A helical surface that mixes many glutamates with exposed leucines and a methionine poses a double problem: a binder has to cover the nonpolar side chains without stranding the neighboring charges away from water. Such a site, on gas vesicle protein K from Streptomyces sp., was the target for a nanobody.

Target sequence: MTTQRRKVELDPDTVERDLARLVLTVVELLRQLMERQALRRVEGGDLTEEQEERIGLTLMLLEDRMELLRTRFGLEPEDLNLDLGPLGPLL

Starting nanobody: QWQLVESGGGLVQAGGSLRLSCTASGFTGSPDLMGWYRQTAGNEREWVAFIFRGGRTYYADSVKGRFTISRDNAKNTVYLQMNSLKPEDTAVYYCAAGEKLASRFSWGQGTPVTVSS

In silico complex, binder last:
Amino acid sequence: MTTQRRKVELDPDTVERDLARLVLTVVELLRQLMERQALRRVEGGDLTEEQEERIGLTLMLLEDRMELLRTRFGLEPEDLNLDLGPLGPLL
Amino acid sequence: QWQLVESGGGLVQAGGSLRLSCTASGFTGSPDLMGWYRQTAGNEREWVAFIFRGGRTYYADSVKGRFTISRDNAKNTVYLQMNSLKPEDTAVYYCAAGEKLASRFSWGQGTPVTVSS
């Protein structure tokens, strides 16, 4: 990407990292919400054992991929947090 | 969190076979999920195979048909039978164990596997 897309200074790697932080934060929020919803359904007895296993494996693999992407951009887990004020941090 | 000890890695010719094992300890009961990841030099870690306490298995496409995962719940041990090995299977293989909806795994130290052409 070129510097004409930036409204601030000239480092394309900083913009890419900041965009990655935003995107990964949203994906991590969705992952955590899906995990909480899955846990509620497991506790409610709404899922078969196979469904629980497939959901759990999928969430685990997503978290593993999230860790790899976060590390690629030099981000720590704390960097993927949005503060919702009264609701506190999302993550 | 589980303490994991892998064994069975080594050097093998292409087309050969190798069997990895990993024993989990440090907690009562069996992990819900045990399995394997692998990492080649300079590359990202990738999953290989997982098996749940009830016996259901899942394989990455790259190893399906060549690798077989099994477990012994009484010994908290998972096995990976690797057949028809290819040079691209060369990696450090890491054992993993956890609970089915837990967000984190326990990991072993890894056992290196080298497949020569």

All structures and effects on binding came from computation, and none was measured. Each mutant was made from, and compared with, the best design so far, called the template. Residues are numbered sequentially along each chain, not by an antibody scheme.

## Mutant 1: Phe52→Lys

Phe52, in the binder's CDR2 loop, rested against target Glu53. The swap to lysine was predicted to be deleterious. No reliable bound arrangement emerged, which suggested that a complementary charge could not replace the ring's packing.

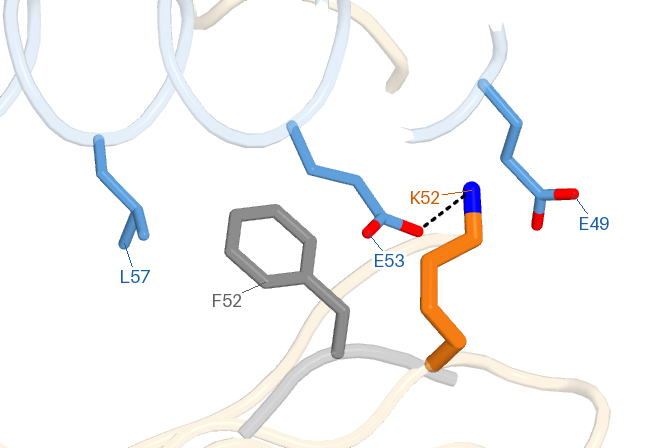
Phe52→Lys near target Glu49, Glu53 and Leu57, with the old side chain gray, the new one orange and target residues blue. Dashes in these pictures mark polar contacts in a single prediction; the text follows the consensus of the predictions, so the two can differ.

## Mutant 2: Tyr58→Val

Tyr58 of CDR2 lay across target Arg54 and Leu57. Valine here was predicted to be neutral, and the template stayed. The smaller side chain kept only Leu57, while binder Tyr37 gained a hydrogen bond to target Asp64. Either the ring was dispensable or gains elsewhere offset its loss.

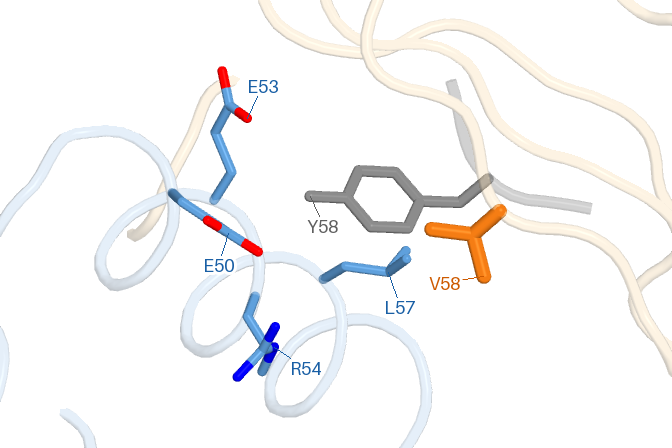
Tyr58→Val beside target Arg54 and Leu57.

## Mutant 3: Tyr58→Lys/Ala102→Arg/Ser103→Trp

Binder Tyr58 covered target Arg54 and Leu57; in CDR3, Ala102 grazed target Glu35, and Ser103 grazed Glu35 and Glu63. The calculation neither favored nor disfavored the combination, which was not kept.

The binder shifted, laying Trp103 against target Glu35, Gly56, Leu59 and Met60. Its Lys58 retained target Leu57, and its Arg102 remained marginal. Binder Phe50 lost target Met60, so new packing may simply have displaced old.

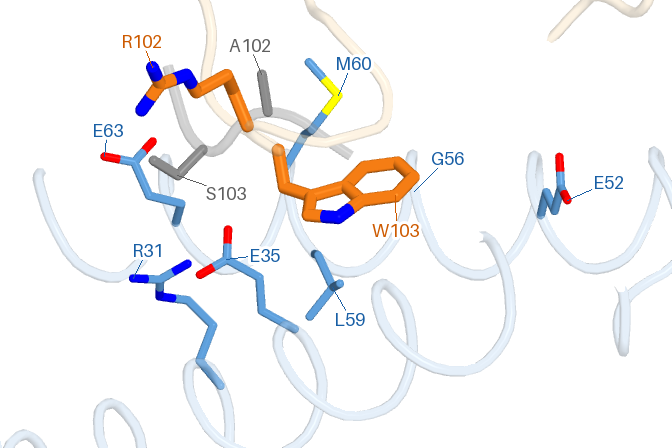
Ser103→Trp and Ala102→Arg with target Glu35, Gly56, Leu59 and Met60.

## Mutant 4: Arg56→Tyr

Arg56 of CDR2 leaned on target Glu50 and Glu53, forming a salt bridge with the latter. The tyrosine mutant was a poorer predicted binder. It could not be placed with confidence, plausibly because this acidic patch needed a positive partner.

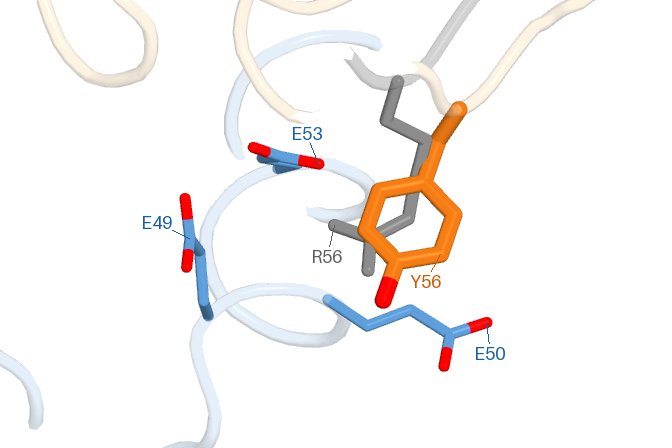
Arg56→Tyr near target Glu49, Glu50 and Glu53.

## Mutant 5: Ser30→Asp/Lys100→Arg/Ala102→Leu

Ser30 of CDR1 had no consistent contact. In CDR3, Lys100 formed a salt bridge with target Glu52, and Ala102 brushed target Glu35. Together the swaps were computed to be slightly favorable, and all three entered the template.

Arg100 bridged both Glu52 and Glu53 of the target, while binder Asp30 and Leu102 engaged no more than their predecessors. Arginine's broad charged group was a plausible contributor, but this mutant could not separate the three effects.

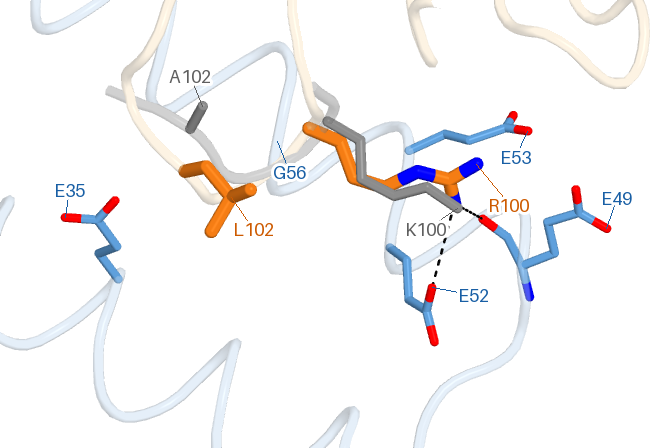
Lys100→Arg and Ala102→Leu with target Glu35, Glu52 and Glu53.

## Mutant 6: Phe105→Arg

Phe105 of CDR3 sat on target Met60. Arginine was predicted to be neutral and was not adopted. It kept that contact and formed a salt bridge with target Asp64, but binder Arg45 lost its own bridge to that aspartate. One ion pair had apparently been traded for another.

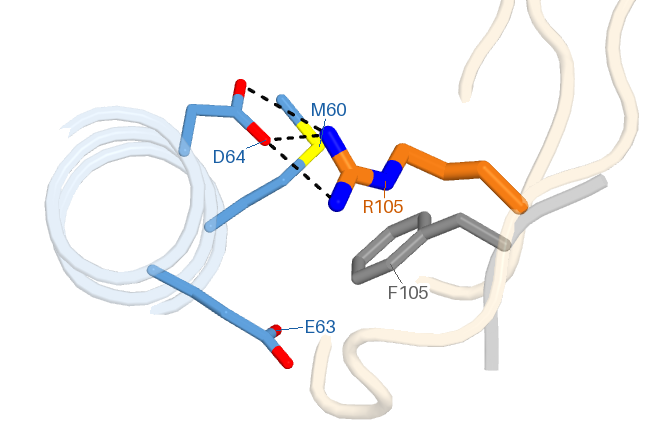
Phe105→Arg beside target Met60, Glu63 and Asp64.

## Mutant 7: Tyr58→Trp

Binder Tyr58, resting on target Arg54 and Leu57, was enlarged to tryptophan. The calculation disfavored the swap. The indole reached the same two residues, while framework Glu44 lost target Arg65, Leu68 and Arg72. Since valine had been tolerated, extra bulk may have tilted the binder away from those contacts.

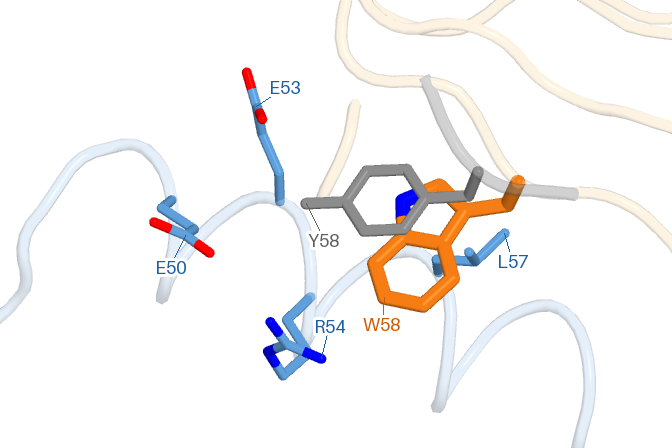
Tyr58→Trp with target Glu53, Arg54 and Leu57.

## Mutant 8: Phe52→Leu

The binder's Phe52 ring, lying against target Glu53, gave way to a branched aliphatic chain. This was computed to be unfavorable. No dependable complex was found, so hydrophobicity alone seemed insufficient here; a flat ring offers a packing face that leucine lacks.

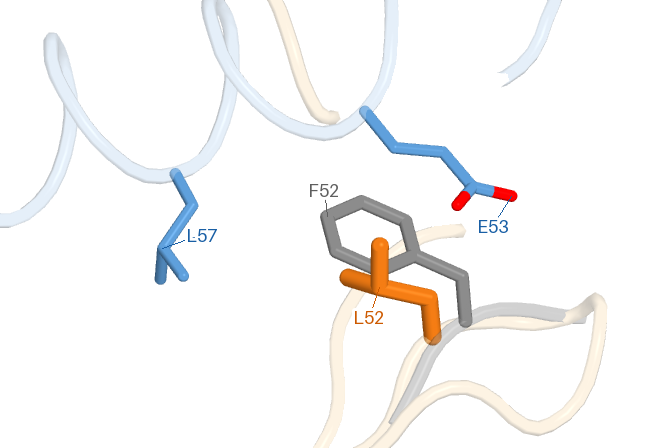
Phe52→Leu near target Glu53 and Leu57.

## Mutant 9: Arg100→Tyr

Binder Arg100 paired with target Glu52 and Glu53. With tyrosine, the mutant was probably a poorer predicted binder and was set aside. Tyr100 touched and hydrogen-bonded to target Glu52, but both salt bridges went, as did contacts from binder Glu44. A neutral hydroxyl may have suited the clustered carboxylates less than a cation.

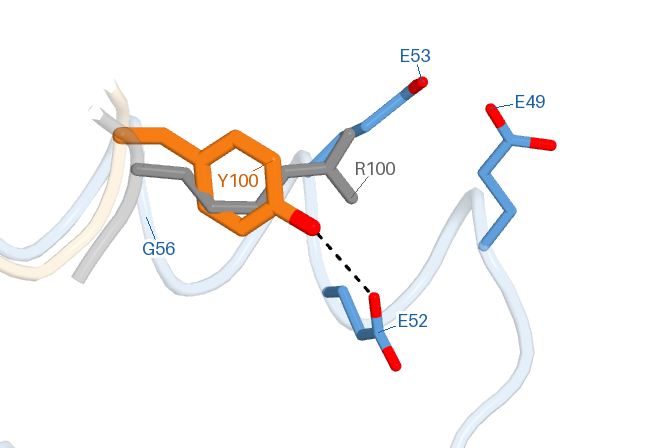
Arg100→Tyr among target Glu49, Glu52 and Glu53.

## Mutant 10: Leu101→Phe

In the template, Leu101 of CDR3 contacted only target Leu39. Phenylalanine was predicted to be beneficial and was carried forward. Its ring reached target Ala38, Leu39, Val42, Glu52, Ile55, Gly56 and Leu59. Alanine and glycine leave hollows on helical surfaces, and the larger side chain probably filled this mostly nonpolar space more completely.

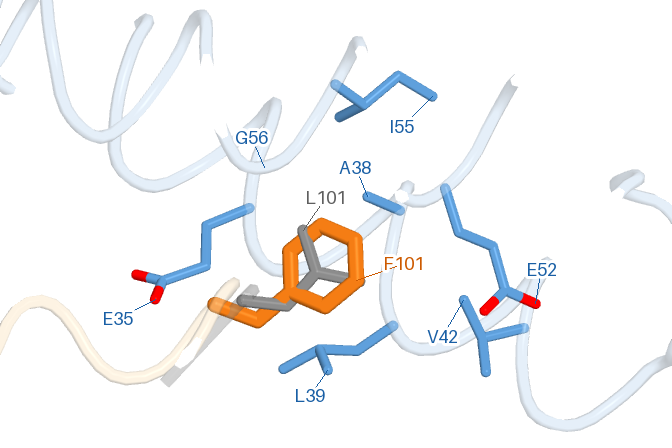
Leu101→Phe with target Ala38, Leu39, Val42, Ile55 and Gly56.

## Mutant 11: Arg100→Lys

Binder Arg100 now bridged target Glu49 and Glu52 and lay against Glu53. Returning to lysine was computed to be slightly unfavorable, so arginine stayed. Lys100 engaged only target Glu52. With charge unchanged, the result suggested a modest advantage for a guanidinium group able to span two carboxylates.

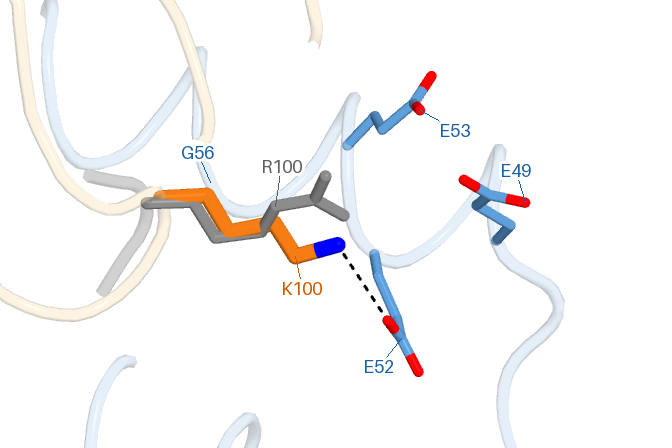
Arg100→Lys beside target Glu49, Glu52 and Glu53.

## Mutant 12: Phe52→Tyr

This swap added a hydroxyl to binder Phe52, which now touched target Glu53 and Leu57. The mutant was disfavored by the calculation. Tyr52 hydrogen-bonded to the backbone of both residues but stopped packing against Leu57, and binder Tyr58 lost its hold on target Glu53. Accommodating the hydroxyl apparently cost more than its bonds returned.

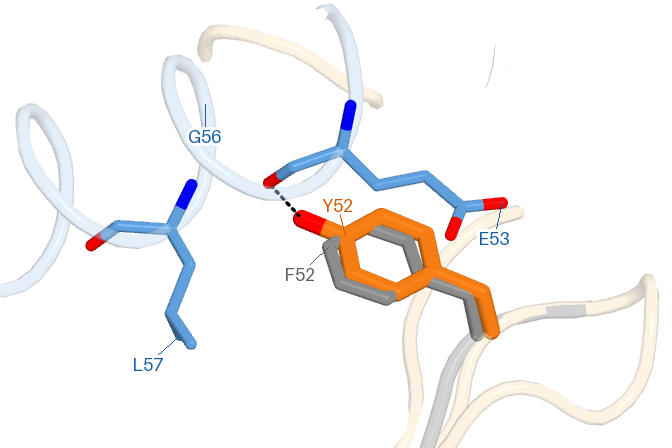
Phe52→Tyr with target Glu53, Gly56 and Leu57.

## Mutant 13: Phe52→Thr

Small, polar threonine replaced the binder ring that covered target Glu53 and Leu57. The result was a far poorer predicted binder, with no well-defined position on the target. Like the other swaps here, it pointed to a need for an unsubstituted aromatic ring.

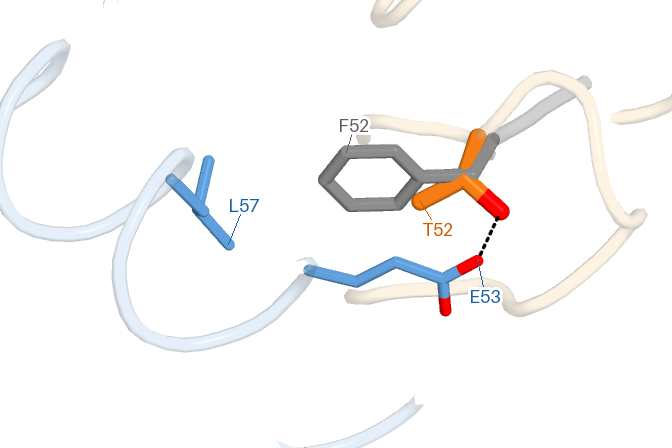
Phe52→Thr near target Glu53 and Leu57.

## Mutant 14: Asp30→Ser

Binder Asp30, which had no lasting target contact, reverted to serine. The calculation slightly favored this, and it became the template. Serine made no steady contact either, so contacts did not explain the gain; removing a negative charge from a binder of an acidic surface may have helped.

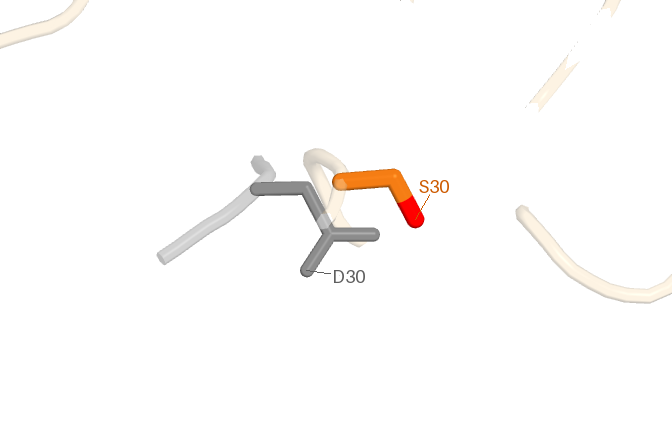
Asp30→Ser, with no target residue close enough to be drawn.

## Mutant 15: Ser103→Gly

Ser103 of CDR3 hydrogen-bonded to target Glu63. Glycine gave a better predicted binder, which became the template.

Gly103 only skimmed target Met60 and Glu63. Elsewhere, binder Tyr37 gained packing against target Leu61 and a hydrogen bond to Asp64, and binder Arg100 moved its packing from target Glu52 to Glu53. Glycine's backbone freedom may have let the surrounding residues settle better than serine allowed.

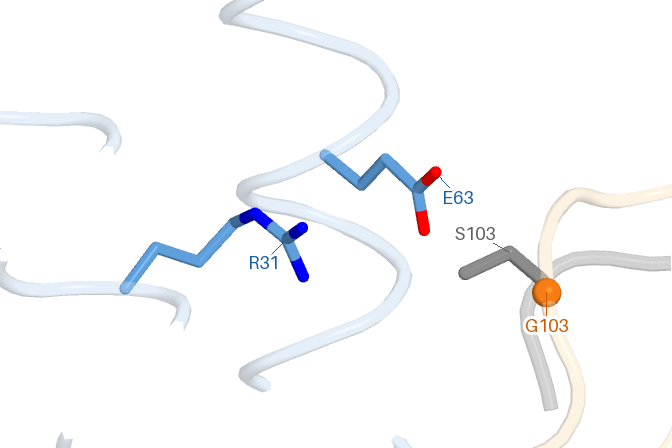
Ser103→Gly near target Arg31 and Glu63.

## Mutant 16: Phe52→Leu/Arg100→Ser/Phe101→Leu

Binder Phe52 covered target Glu53 and Leu57, Arg100 bridged target Glu49 and Glu52, and Phe101 occupied the hollow around target Leu39. The combined swaps were predicted to be strongly deleterious. No trustworthy arrangement remained. Losing two rings and a charge probably compounded the damage, though the shares could not be assigned.

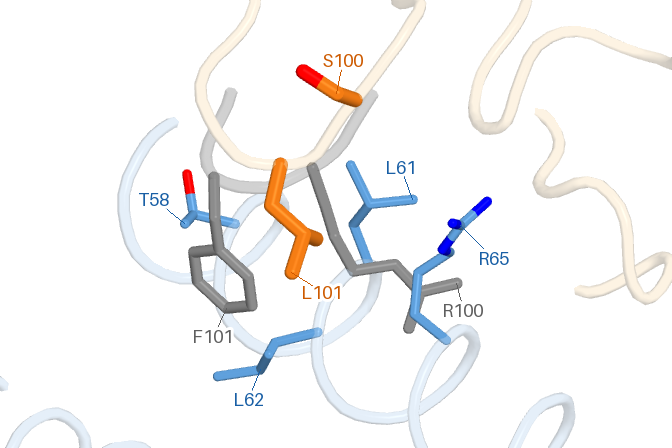
Phe101→Leu and Arg100→Ser, with the old binder laid onto the new pose, near target Thr58, Leu61, Leu62 and Arg65.

## Mutant 17: Phe101→Leu

Binder Phe101 contacted target Ala38, Leu39, Ile55, Gly56 and Leu59. On its own, the swap to leucine was computed to be unfavorable. Only Leu39 and Gly56 remained within reach, and several framework salt bridges disappeared, supporting the idea that the ring filled the hollow better.

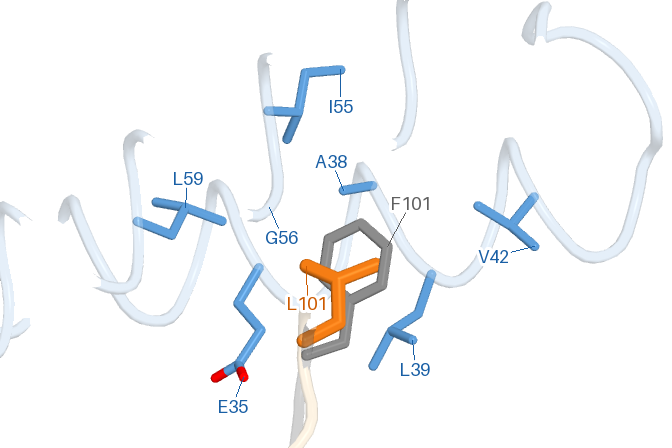
Phe101→Leu with target Ala38, Leu39, Ile55, Gly56 and Leu59.

## Mutant 18: Phe101→Gly

Here the binder side chain lodged between target Leu39, Ile55 and Leu59 was removed altogether. The calculation disfavored the mutant. Gly101 merely grazed target Glu35, and binder Arg100 lost its bridges to target Glu49 and Glu52. The ring may therefore also have positioned its neighbor.

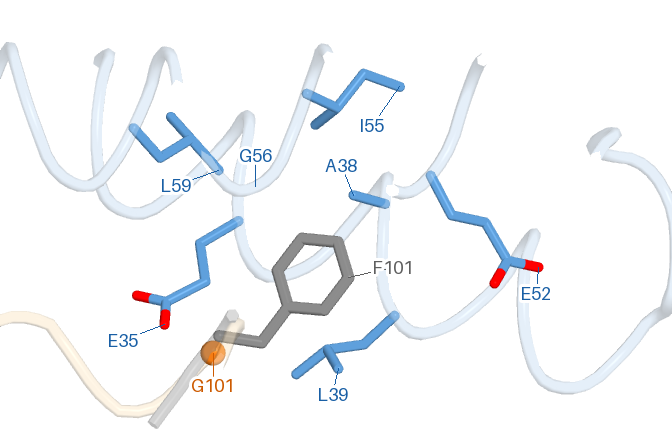
Phe101→Gly near target Glu35, Leu39, Glu52, Ile55 and Leu59.

## Mutant 19: Phe101→Thr

Threonine took the place of binder Phe101 in the same nonpolar hollow. This was predicted to be deleterious, and the template stood. Thr101 found no consistent partner, probably being too short and too polar for the site.

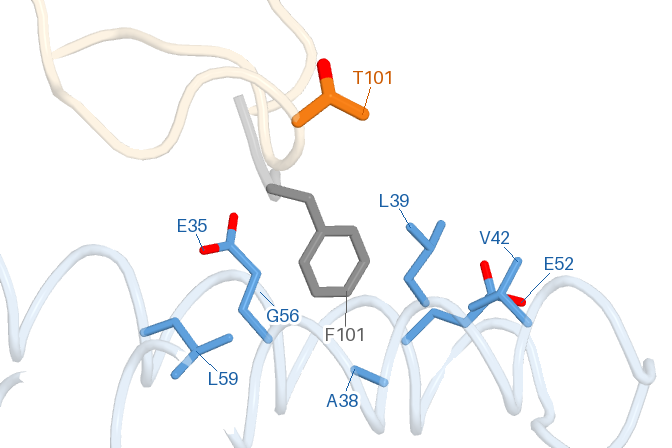
Phe101→Thr near target Ala38, Leu39, Val42 and Leu59.

## The resulting design

The best design overall was mutant 15, which differed from the start by Lys100→Arg/Leu101→Phe/Ala102→Leu/Ser103→Gly. It was a far better predicted binder than the starting nanobody, although confidence in its modelled interface was only moderate. Single swaps supported binder Arg100, Phe101 and Gly103, whereas Leu102 was never tested alone.

Final sequence: QWQLVESGGGLVQAGGSLRLSCTASGFTGSPDLMGWYRQTAGNEREWVAFIFRGGRTYYADSVKGRFTISRDNAKNTVYLQMNSLKPEDTAVYYCAAGERFLGRFSWGQGTPVTVSS

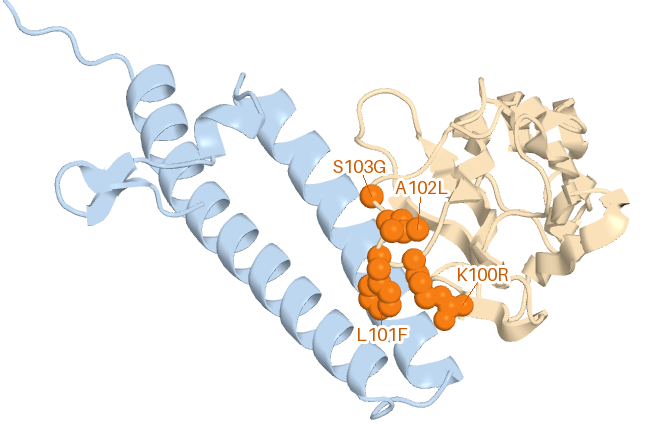
The whole final complex, with the target pale blue, the binder pale orange and side chains that differ from the start as orange spheres.

The predictions favored two phenylalanines on the binder: Phe101 in the hollow lined by target Ala38, Leu39, Ile55, Gly56 and Leu59, and Phe52 against target Glu53 and Leu57. Beside them, they favored binder Arg56 and Arg100 facing the glutamate cluster, with glycine at binder position 103 and, slightly, serine over aspartate at 30. Framework Tyr37, Glu44, Arg45 and Trp47 engaged the target from Leu61 to Arg72 but were never varied.

Binder position 58 tolerated valine and position 105 tolerated arginine, without predicted gain. The swaps to avoid, by these calculations, were smaller side chains at 101, any tested replacement at 52 (even tyrosine), tryptophan at 58, and tyrosine in place of the positive charge at 56 and probably at 100.